The target is the toxin ParE1/3/4 from Devosia enhydra.

Target sequence: MRLRTSLPAKTDIKRLYRASILNFGLAQADRYYDGLDRHLQHIARFPSYGTLRPDLGNLRLSRYGSHHVIYRVDENEIVVLRVLHGHQDVGDAF

Starting nanobody, numbered sequentially along the chain: QVQLVESGGGLVQVGGSLRLSCVVSGSSFRRSLIGWYRQAPGKRREMVADILSRFVIDYAGSVKGRFTISRDNAKKTSYLQMNNVKPEDTGVYYCRLIGRYDYWGQGTQVTVSS

Predicted structure:
């Protein structure tokens, strides 16, 4: 299934990547976000992989490392809505 | 030492196409955030496009649908394909690598003639 990232999700990923470089260095940041790319490819193949949250409008949450990938499965595509640190309240982000 | 070298700039007619290249040396290019920026005379440098991965690509509204950013990790190269160029696309185009510090190339001039 086609996977698309929303503008907020792109902003989340770029911000977290920059912070990871500053905190952990370029090599570690590259490895982590390479794995995030593979995780998104996995979701594209298996759209039901993340936990369904009916209480949040049927969004799905998938954990990758210290982050949650929050996405919606539409009729013909997957939309990644946010990528948030695991301590953030997902409900407050929506 | 990280170095960025832009190429492919020049004179192009309105409605034409041009492909810019940015070759990066001295760094792991693989998942680096690479951006293309431009600066017209008397204006601030503005983002044109950036790419982190095939899922994380962004464009300025003024170029969306006309420009395409890509990368070839084997060649450590980012490309900016500019199609249907307009006079407002005239400027110096810079490649940017986001690391611990920002790294910039020297720029390549693009001039759109009517």
């Amino acid at each position: 299934m086609r996977l698309r990232t929303s503008l907020p999700a792109k902003t989340d990923i770029k911000r977290l990547y920059r912070a990871s470089i500053l905190n952990f260095g370029l090599a570690q940041a590259d490895r982590y976000y390479d794995g995030l790319d593979r995780h998104l490819q996995h979701i594209a193949r298996f759209p039901s992989y993340g936990t369904l949250r009916p209480d949040l409008g049927n969004l799905r949450l998938s954990r990758y490392g210290s982050h949650h990938v929050i996405y919606r499965v539409d009729e013909n595509e997957i939309v990644v809505l946010r990528v948030l640190h695991g301590h953030q309240d997902v409900g407050d982000a929506f | 030492q990280v170095q960025l070298v832009e190429s492919g700039g020049g004179l192009v007619q309105v409605g034409g196409s041009l492909r810019l290249s940015c070759v990066v040396s001295g760094s792991s290019f693989r998942r680096s955030l690479i951006g293309w920026y431009r600066q017209a005379p008397g204006k601030r440098r503005e983002m044109v496009a950036d790419i982190l991965s095939r899922f994380v690509i962004d464009y300025a509204g003024s170029v969306k649908g006309r420009f395409t950013i890509s990368r070839d990790n084997a060649k450590k190269t980012s490309y900016l394909q500019m199609n249907n160029v307009k006079p407002e696309d005239t400027g110096v185009y810079y490649c940017r690598l986001i690391g611990r510090y920002d790294y910039w190339g020297q720029g390549t001039q693009v001039t759109v003639s009517s």

All structures here are computed rather than measured, so read every effect on binding as a prediction.

The first round makes the swap I98V in the binder's CDR3, where I98 rests against the target's R18. Predicted affinity rises. V98 keeps the contact with R18 while being one carbon smaller, so it may fit more easily beside the arginine's long stem, although the contacts alone do not explain the gain. This variant becomes the template, the best design so far, on which further swaps are made.

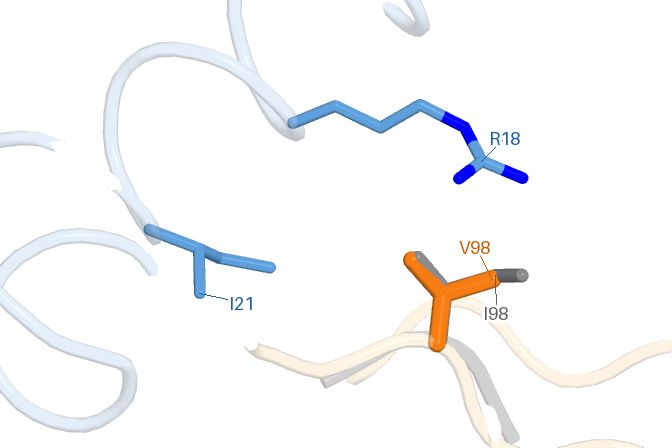
I98V beside target R18 and I21, with the old side chain in gray, the new one in orange and the target's residues in blue. Throughout, dashed lines are the polar contacts of just the one model drawn; the description keeps to bonds found in a majority of the models.

The second round pairs S27N in CDR1 with L52W in CDR2. S27 only grazes target L26, while L52 lies against target Y17. The variant scores far below the template and is dropped. It has no reliable modelled pose, so its contacts cannot be read. Tryptophan may be too bulky for the space beside Y17, but the swap at binder position 27 could also be responsible.

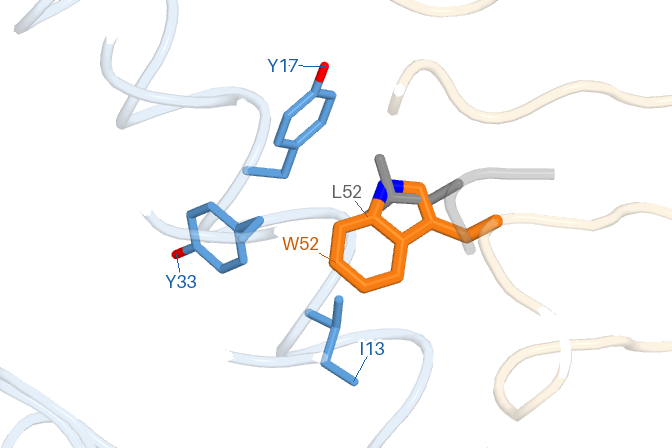
L52W with target I13, Y17 and Y33.

Next comes R30Y/F55P/R100L. In the template, R30 has no stable partner and R100 brushes target I21 and L22. F55 nestles among target L3, D37, L40 and Q41 and makes a backbone hydrogen bond to target T5. Predicted affinity falls sharply, and the binder cannot be placed with confidence. F55P is a plausible cause, since proline removes the aromatic ring and constrains the backbone, though its effect is not separated from the others.

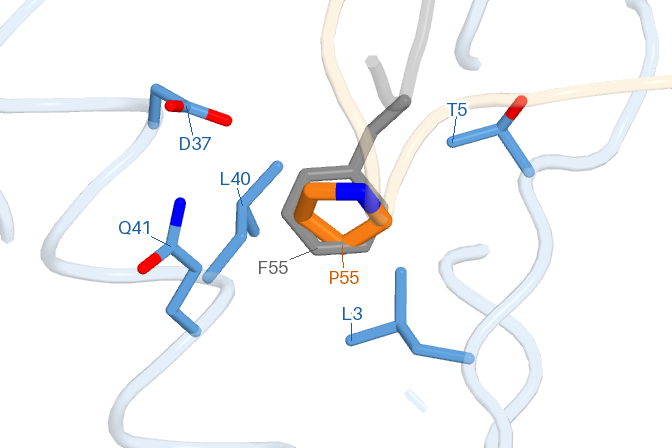
F55P among target L3, T5, D37, L40 and Q41.

Round four tries R31I/R54D/V98L. R31 lies along target D30 and D34, with a salt bridge to D34 and a backbone hydrogen bond to target Y17. R54 forms a salt bridge with target D37 and a hydrogen bond with target Q41, and V98 touches target R18. The result scores about level with the template, which is retained.

I31 has no lasting contact, D54 just reaches target Y33, and binder S28 loses its hydrogen bond to target D30. In return, L98 spreads across target Y17, R18 and I21, binder S32 meets Y17, and binder L52 and S53 gain backbone hydrogen bonds to Y33. These gains may offset the lost salt bridges.

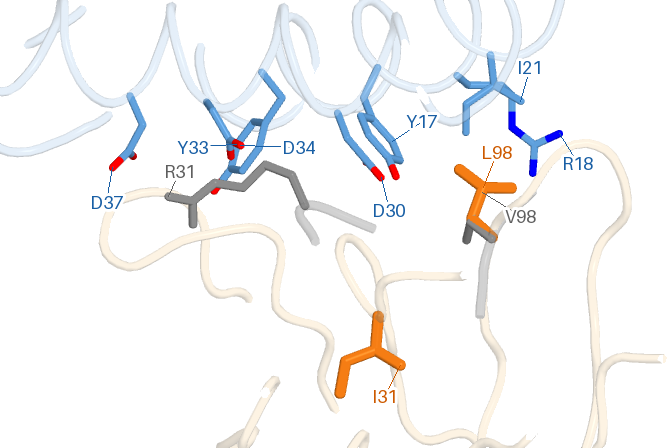
V98L and R31I with target Y17, R18, I21, D30, Y33, D34 and D37.

F55G/V98R replaces both the ring that sits among target L3, D37, L40 and Q41 and the valine next to target R18. This pair scores far below the template and yields no trustworthy pose. Either swap could be to blame: glycine would leave the ring's largely hydrophobic site empty, and arginine would bring a positive charge close to R18.

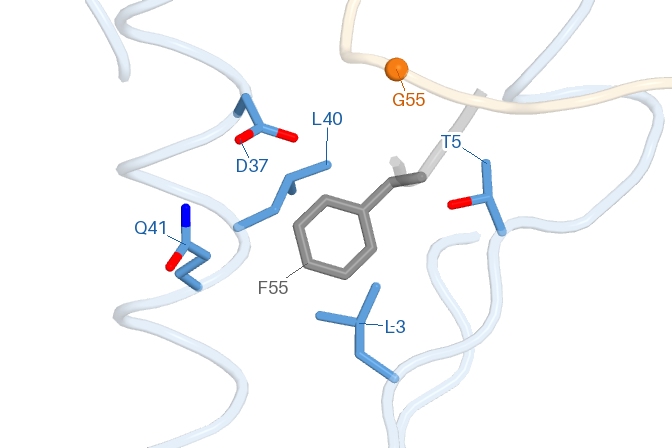
F55G, with the variant laid onto the earlier design's pose, among target L3, T5, D37, L40 and Q41.

Round six changes CDR1 with F29V/R31N. F29 makes no consistent contact, whereas R31 has its salt bridge to target D34, its packing against target D30 and D34, and its backbone bond to target Y17. Predicted affinity rises, and both swaps join I98V in the template.

V29 still has no steady partner. N31 keeps the packing and the bond to Y17, and in place of the salt bridge it hydrogen-bonds to D34 and to the backbone of D30, while binder S28 loses its bond to D30. The short amide may suit this stretch of helix, but removing the phenylalanine could also help the loop settle.

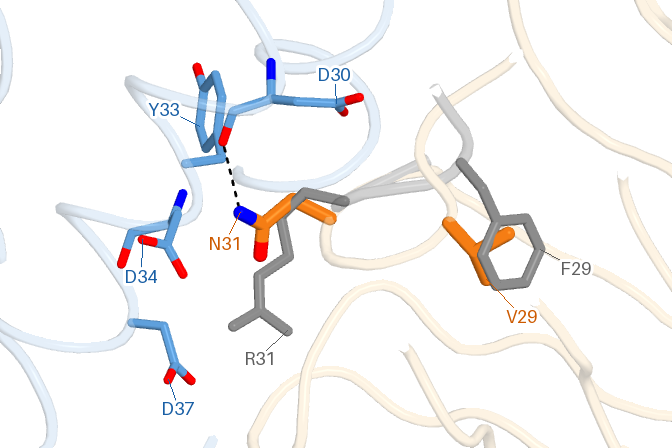
R31N and F29V with target D30, Y33, D34 and D37.

V98Q alone follows, at the valine that leans on target R18. Predicted affinity falls steeply. Q98 finds no stable contact, and CDR1 shifts as well: binder N31 and S32 gain contacts with target Y17, but N31 loses its packing against target D34 and S32 its hydrogen bonds to target D30. Binder D58 gains packing against target K10. The likely lesson is that a polar amide is a poor substitute for a small hydrophobic group against the stem of R18.

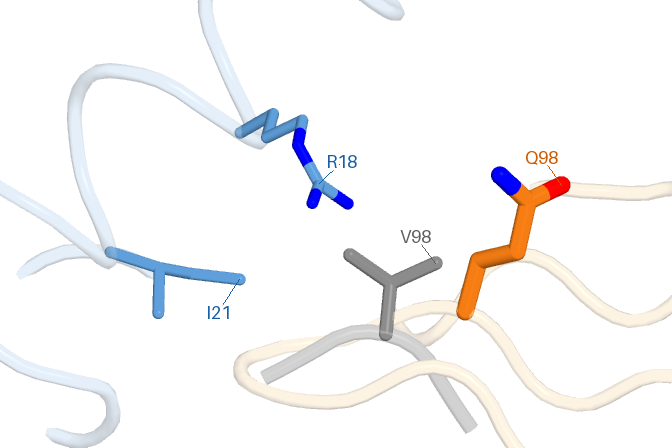
V98Q beside target R18 and I21.

Round eight brings S53T/I57F to CDR2. S53 sits against target D37, and I57 bonds to target K10 through its backbone. The variant scores below the template. T53 adds a hydrogen bond to D37 and F57 keeps the backbone bond, but binder V56 loses its packing against K10 and binder S32 its backbone bond to target D30. The larger side chains may nudge the binder enough to cost more than the added bond returns.

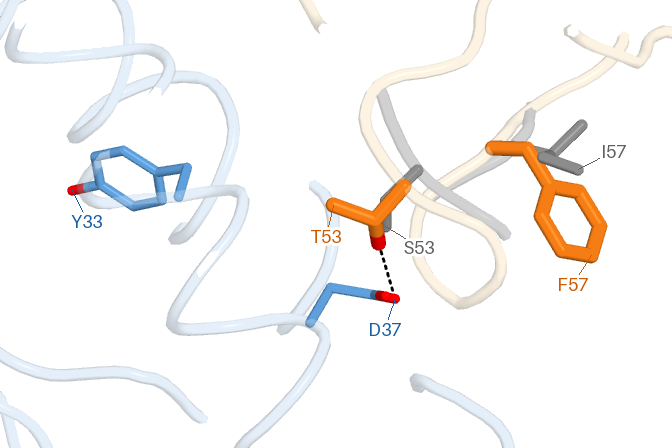
S53T and I57F with target Y33 and D37.

R30K exchanges one positive side chain for another. In the current template, R30 forms a salt bridge with target D34 but also lies near the like charge of target R38. Predicted affinity is essentially unchanged, and the template keeps its arginine. K30 only skims target D30 and D34. Perhaps the lost attraction and the relieved repulsion cancel, or the salt bridge is worth little to begin with.

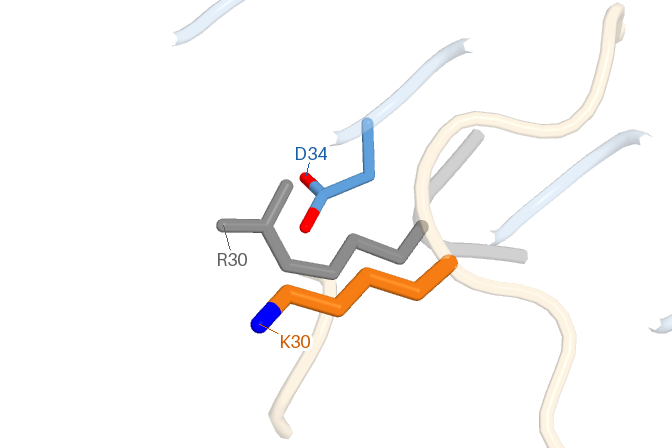
R30K beside target D34.

Round ten makes the swap I57E, at a residue whose only contact is its backbone hydrogen bond to target K10. Predicted affinity falls. E57 makes the same bond, so the contacts do not account for the loss. One possibility is that the branched isoleucine helps hold this part of CDR2 in an extended shape.

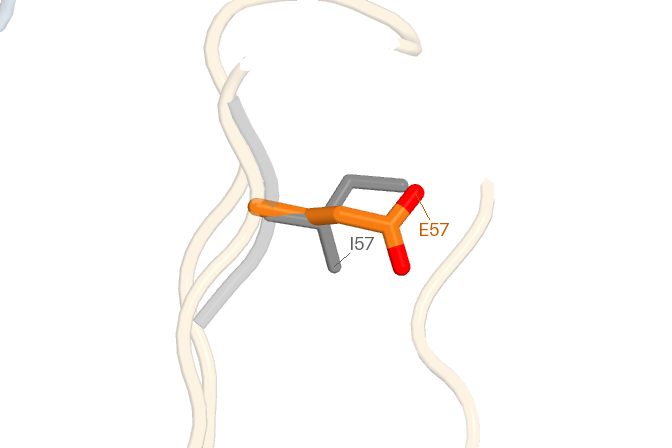
I57E, with no target residue near enough to be drawn.

L33W enlarges the CDR1 leucine that lies against target K14 and Y17. The variant scores on a par with the template and is not carried forward. W33 touches the same residues, and binder R30 gains a backbone hydrogen bond to target D30. The site appears to have room for a large ring without rewarding the extra surface.

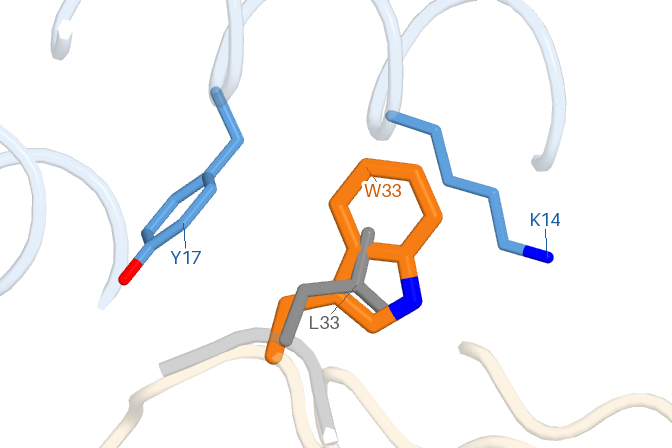
L33W with target K14 and Y17.

Round twelve combines N31R/D58M/R96D. N31 hydrogen-bonds to target Y17, D30 and D34, D58 forms salt bridges with target K10 and K14, and R96 sits near the like-charged target R18. The combination scores far below the template.

R31 now pairs with target D34 and D37, M58 touches the lysines without balancing their charge, and D96 finds no partner. Binder S53 and R54 lose contacts with D37, and binder V98 comes away from R18. Losing the D58 salt bridges probably hurts, and R31 may compete with CDR2 for D37, but neither effect is tested alone.

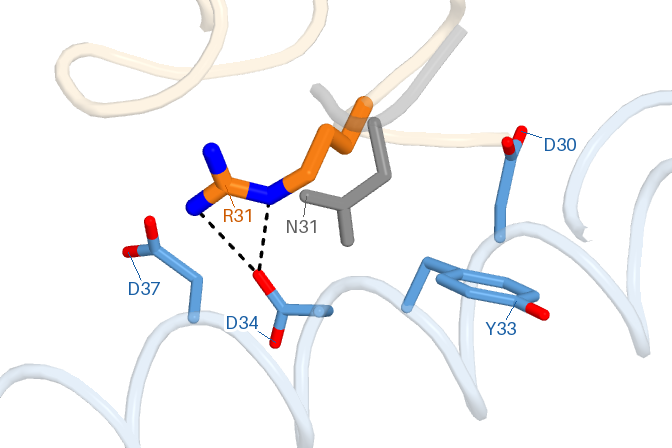
N31R with target D30, Y33, D34 and D37.

In S27G/R30K, the swaps replace a serine that lightly touches target L26 and the arginine paired with target D34. Predicted affinity falls a long way. G27 has no stable contact, and K30 merely grazes target D30. Because R30K alone makes little difference on this template, the loss points to S27G, by itself or together with the lysine. Glycine may make CDR1 too flexible.

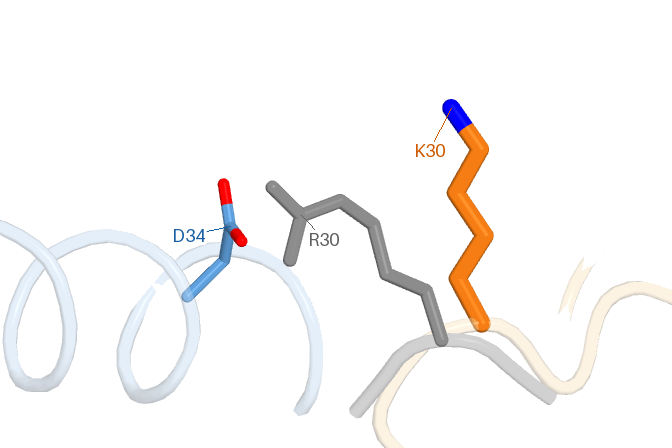
R30K, from the S27G/R30K pair, with target D34.

Round fourteen tests N31L/L33V, replacing the asparagine bonded to target Y17, D30 and D34 and the leucine against target K14 and Y17. The pair scores far below the template. L31 retains only packing against D30, and V33 hardly reaches Y17. Binder S32 loses its bonds to D30 and binder V98 leaves target R18, although binder R54 gains a hydrogen bond to target Q41. Valine may be too short for a site that leucine and tryptophan both reach, but N31L could share the blame.

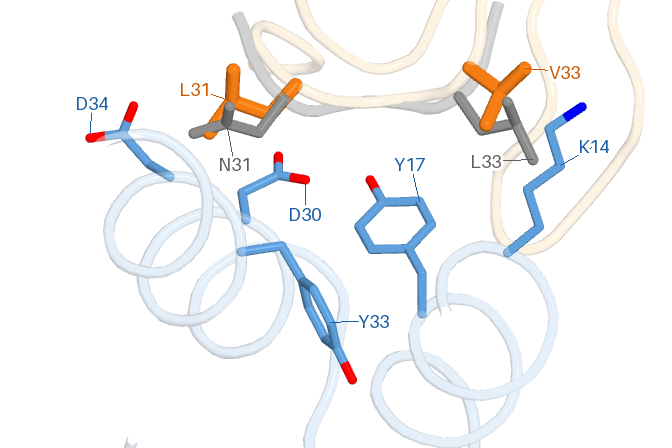
N31L and L33V with target K14, Y17, D30, Y33 and D34.

S27M/I57K/V98Y alters all three loops. S27 brushes target L26, I57 makes its backbone bond to target K10, and V98 rests on target R18. Predicted affinity falls heavily, and no dependable pose emerges. Tyrosine may crowd R18 and lysine adds positive charge near K10, though without a pose these remain guesses.

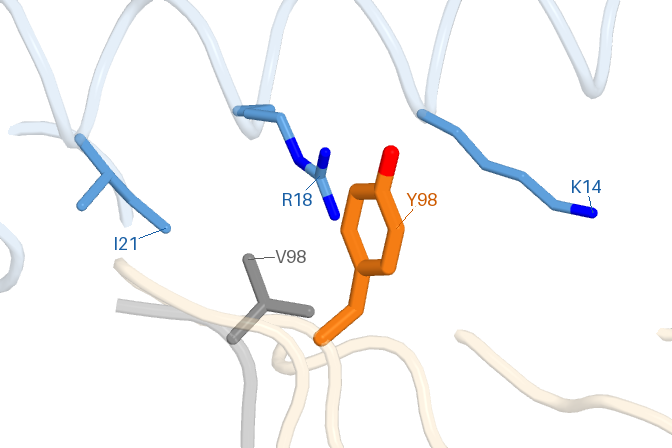
V98Y with target K14, R18 and I21.

Round sixteen makes the swaps N31G/R96K/D102E. N31 holds its bonds to target Y17, D30 and D34, while R96 and D102 both lie by target R18, the first as a like charge and the second in a salt bridge. The variant scores far below the template, with its placement on the target uncertain. Glycine may loosen CDR1, and the CDR3 swaps, though they preserve charge, could disturb the geometry around R18.

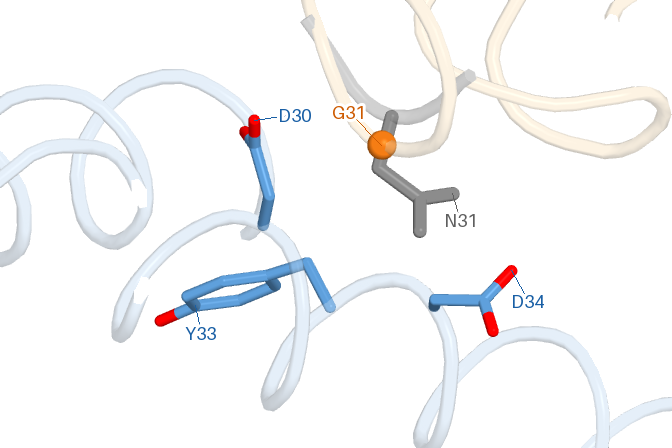
N31G with target D30, Y33 and D34.

S27V/S53Y/G99W enlarges three small residues. S27 and G99 make glancing contact with target L26 and I21 respectively, and S53 sits against target D37. Predicted affinity falls by a wide margin, and the model offers no convincing complex. The aromatic rings may lack room, or the loops may need small residues to keep their shape.

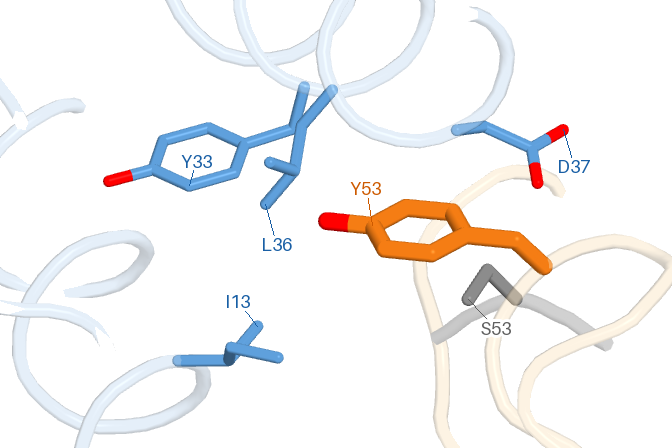
S53Y with target I13, Y33, L36 and D37.

Round eighteen tries S28T/N31I/R54G. S28 just reaches target D30, N31 hydrogen-bonds to target Y17, D30 and D34, and R54 forms a salt bridge with target D37. The variant scores above the template and replaces it.

Neither T28 nor I31 has a steady contact, and G54 only skims D37. Binder R30 gains packing against target D30 and binder D58 against target K10, while binder S32 loses its backbone bond to D30. These contacts do not readily explain the gain. Glycine may ease the CDR2 turn next to binder F55, but no single swap can be credited.

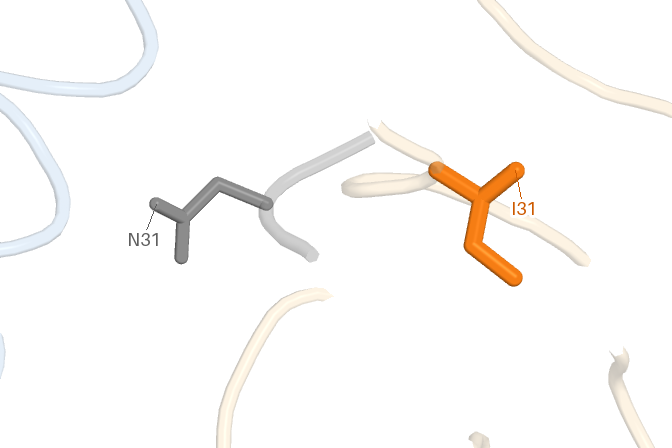
N31I, with the old binder laid onto the new pose and no target residue near enough to be drawn.

This variant is the best design overall. It carries S28T/F29V/R31I/R54G/I98V, its predicted affinity is far above that of the starting nanobody, and its interface is modelled with confidence.

Final sequence: QVQLVESGGGLVQVGGSLRLSCVVSGSTVRISLIGWYRQAPGKRREMVADILSGFVIDYAGSVKGRFTISRDNAKKTSYLQMNNVKPEDTGVYYCRLVGRYDYWGQGTQVTVSS

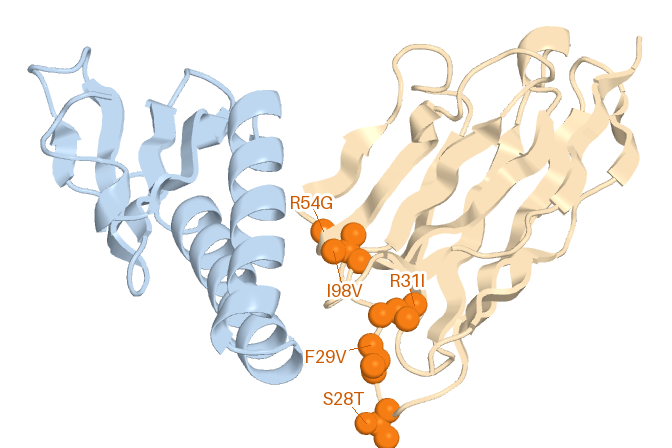
The whole final complex, with the target in pale blue, the binder in pale orange and the side chains that differ from the start as orange spheres.

Against this target, the predictions favor a binder built around CDR2. Its aromatic F55 sits among target L3, D37, L40 and Q41, V56 lies against target K10, I13 and K14, and the backbone at binder positions 55 and 57 bonds to target T5 and K10. Binder L52 and L33 cover target Y17, with tryptophan also tolerated at 33. A small polar S53 meets target D37, and acidic D50 and D58 pair with target K14, with D58 also reaching K10.

In CDR3, the predictions favor a compact aliphatic side chain at position 98 against target R18, with valine ahead of isoleucine. In CDR1, V29 rests on target L26, and R30 and S32 face the acidic patch of target D30 and D34, with lysine acceptable at binder position 30. Salt bridges from binder positions 31 and 54 appear dispensable.

The clearest things to avoid in the binder are glutamine at 98 and glutamate at 57, each of which lowers predicted affinity on its own. Combined swaps also argue, less directly, against replacing S27 or F55, shortening L33, removing the charge of D58, or putting large rings at 52, 53, 98 or 99.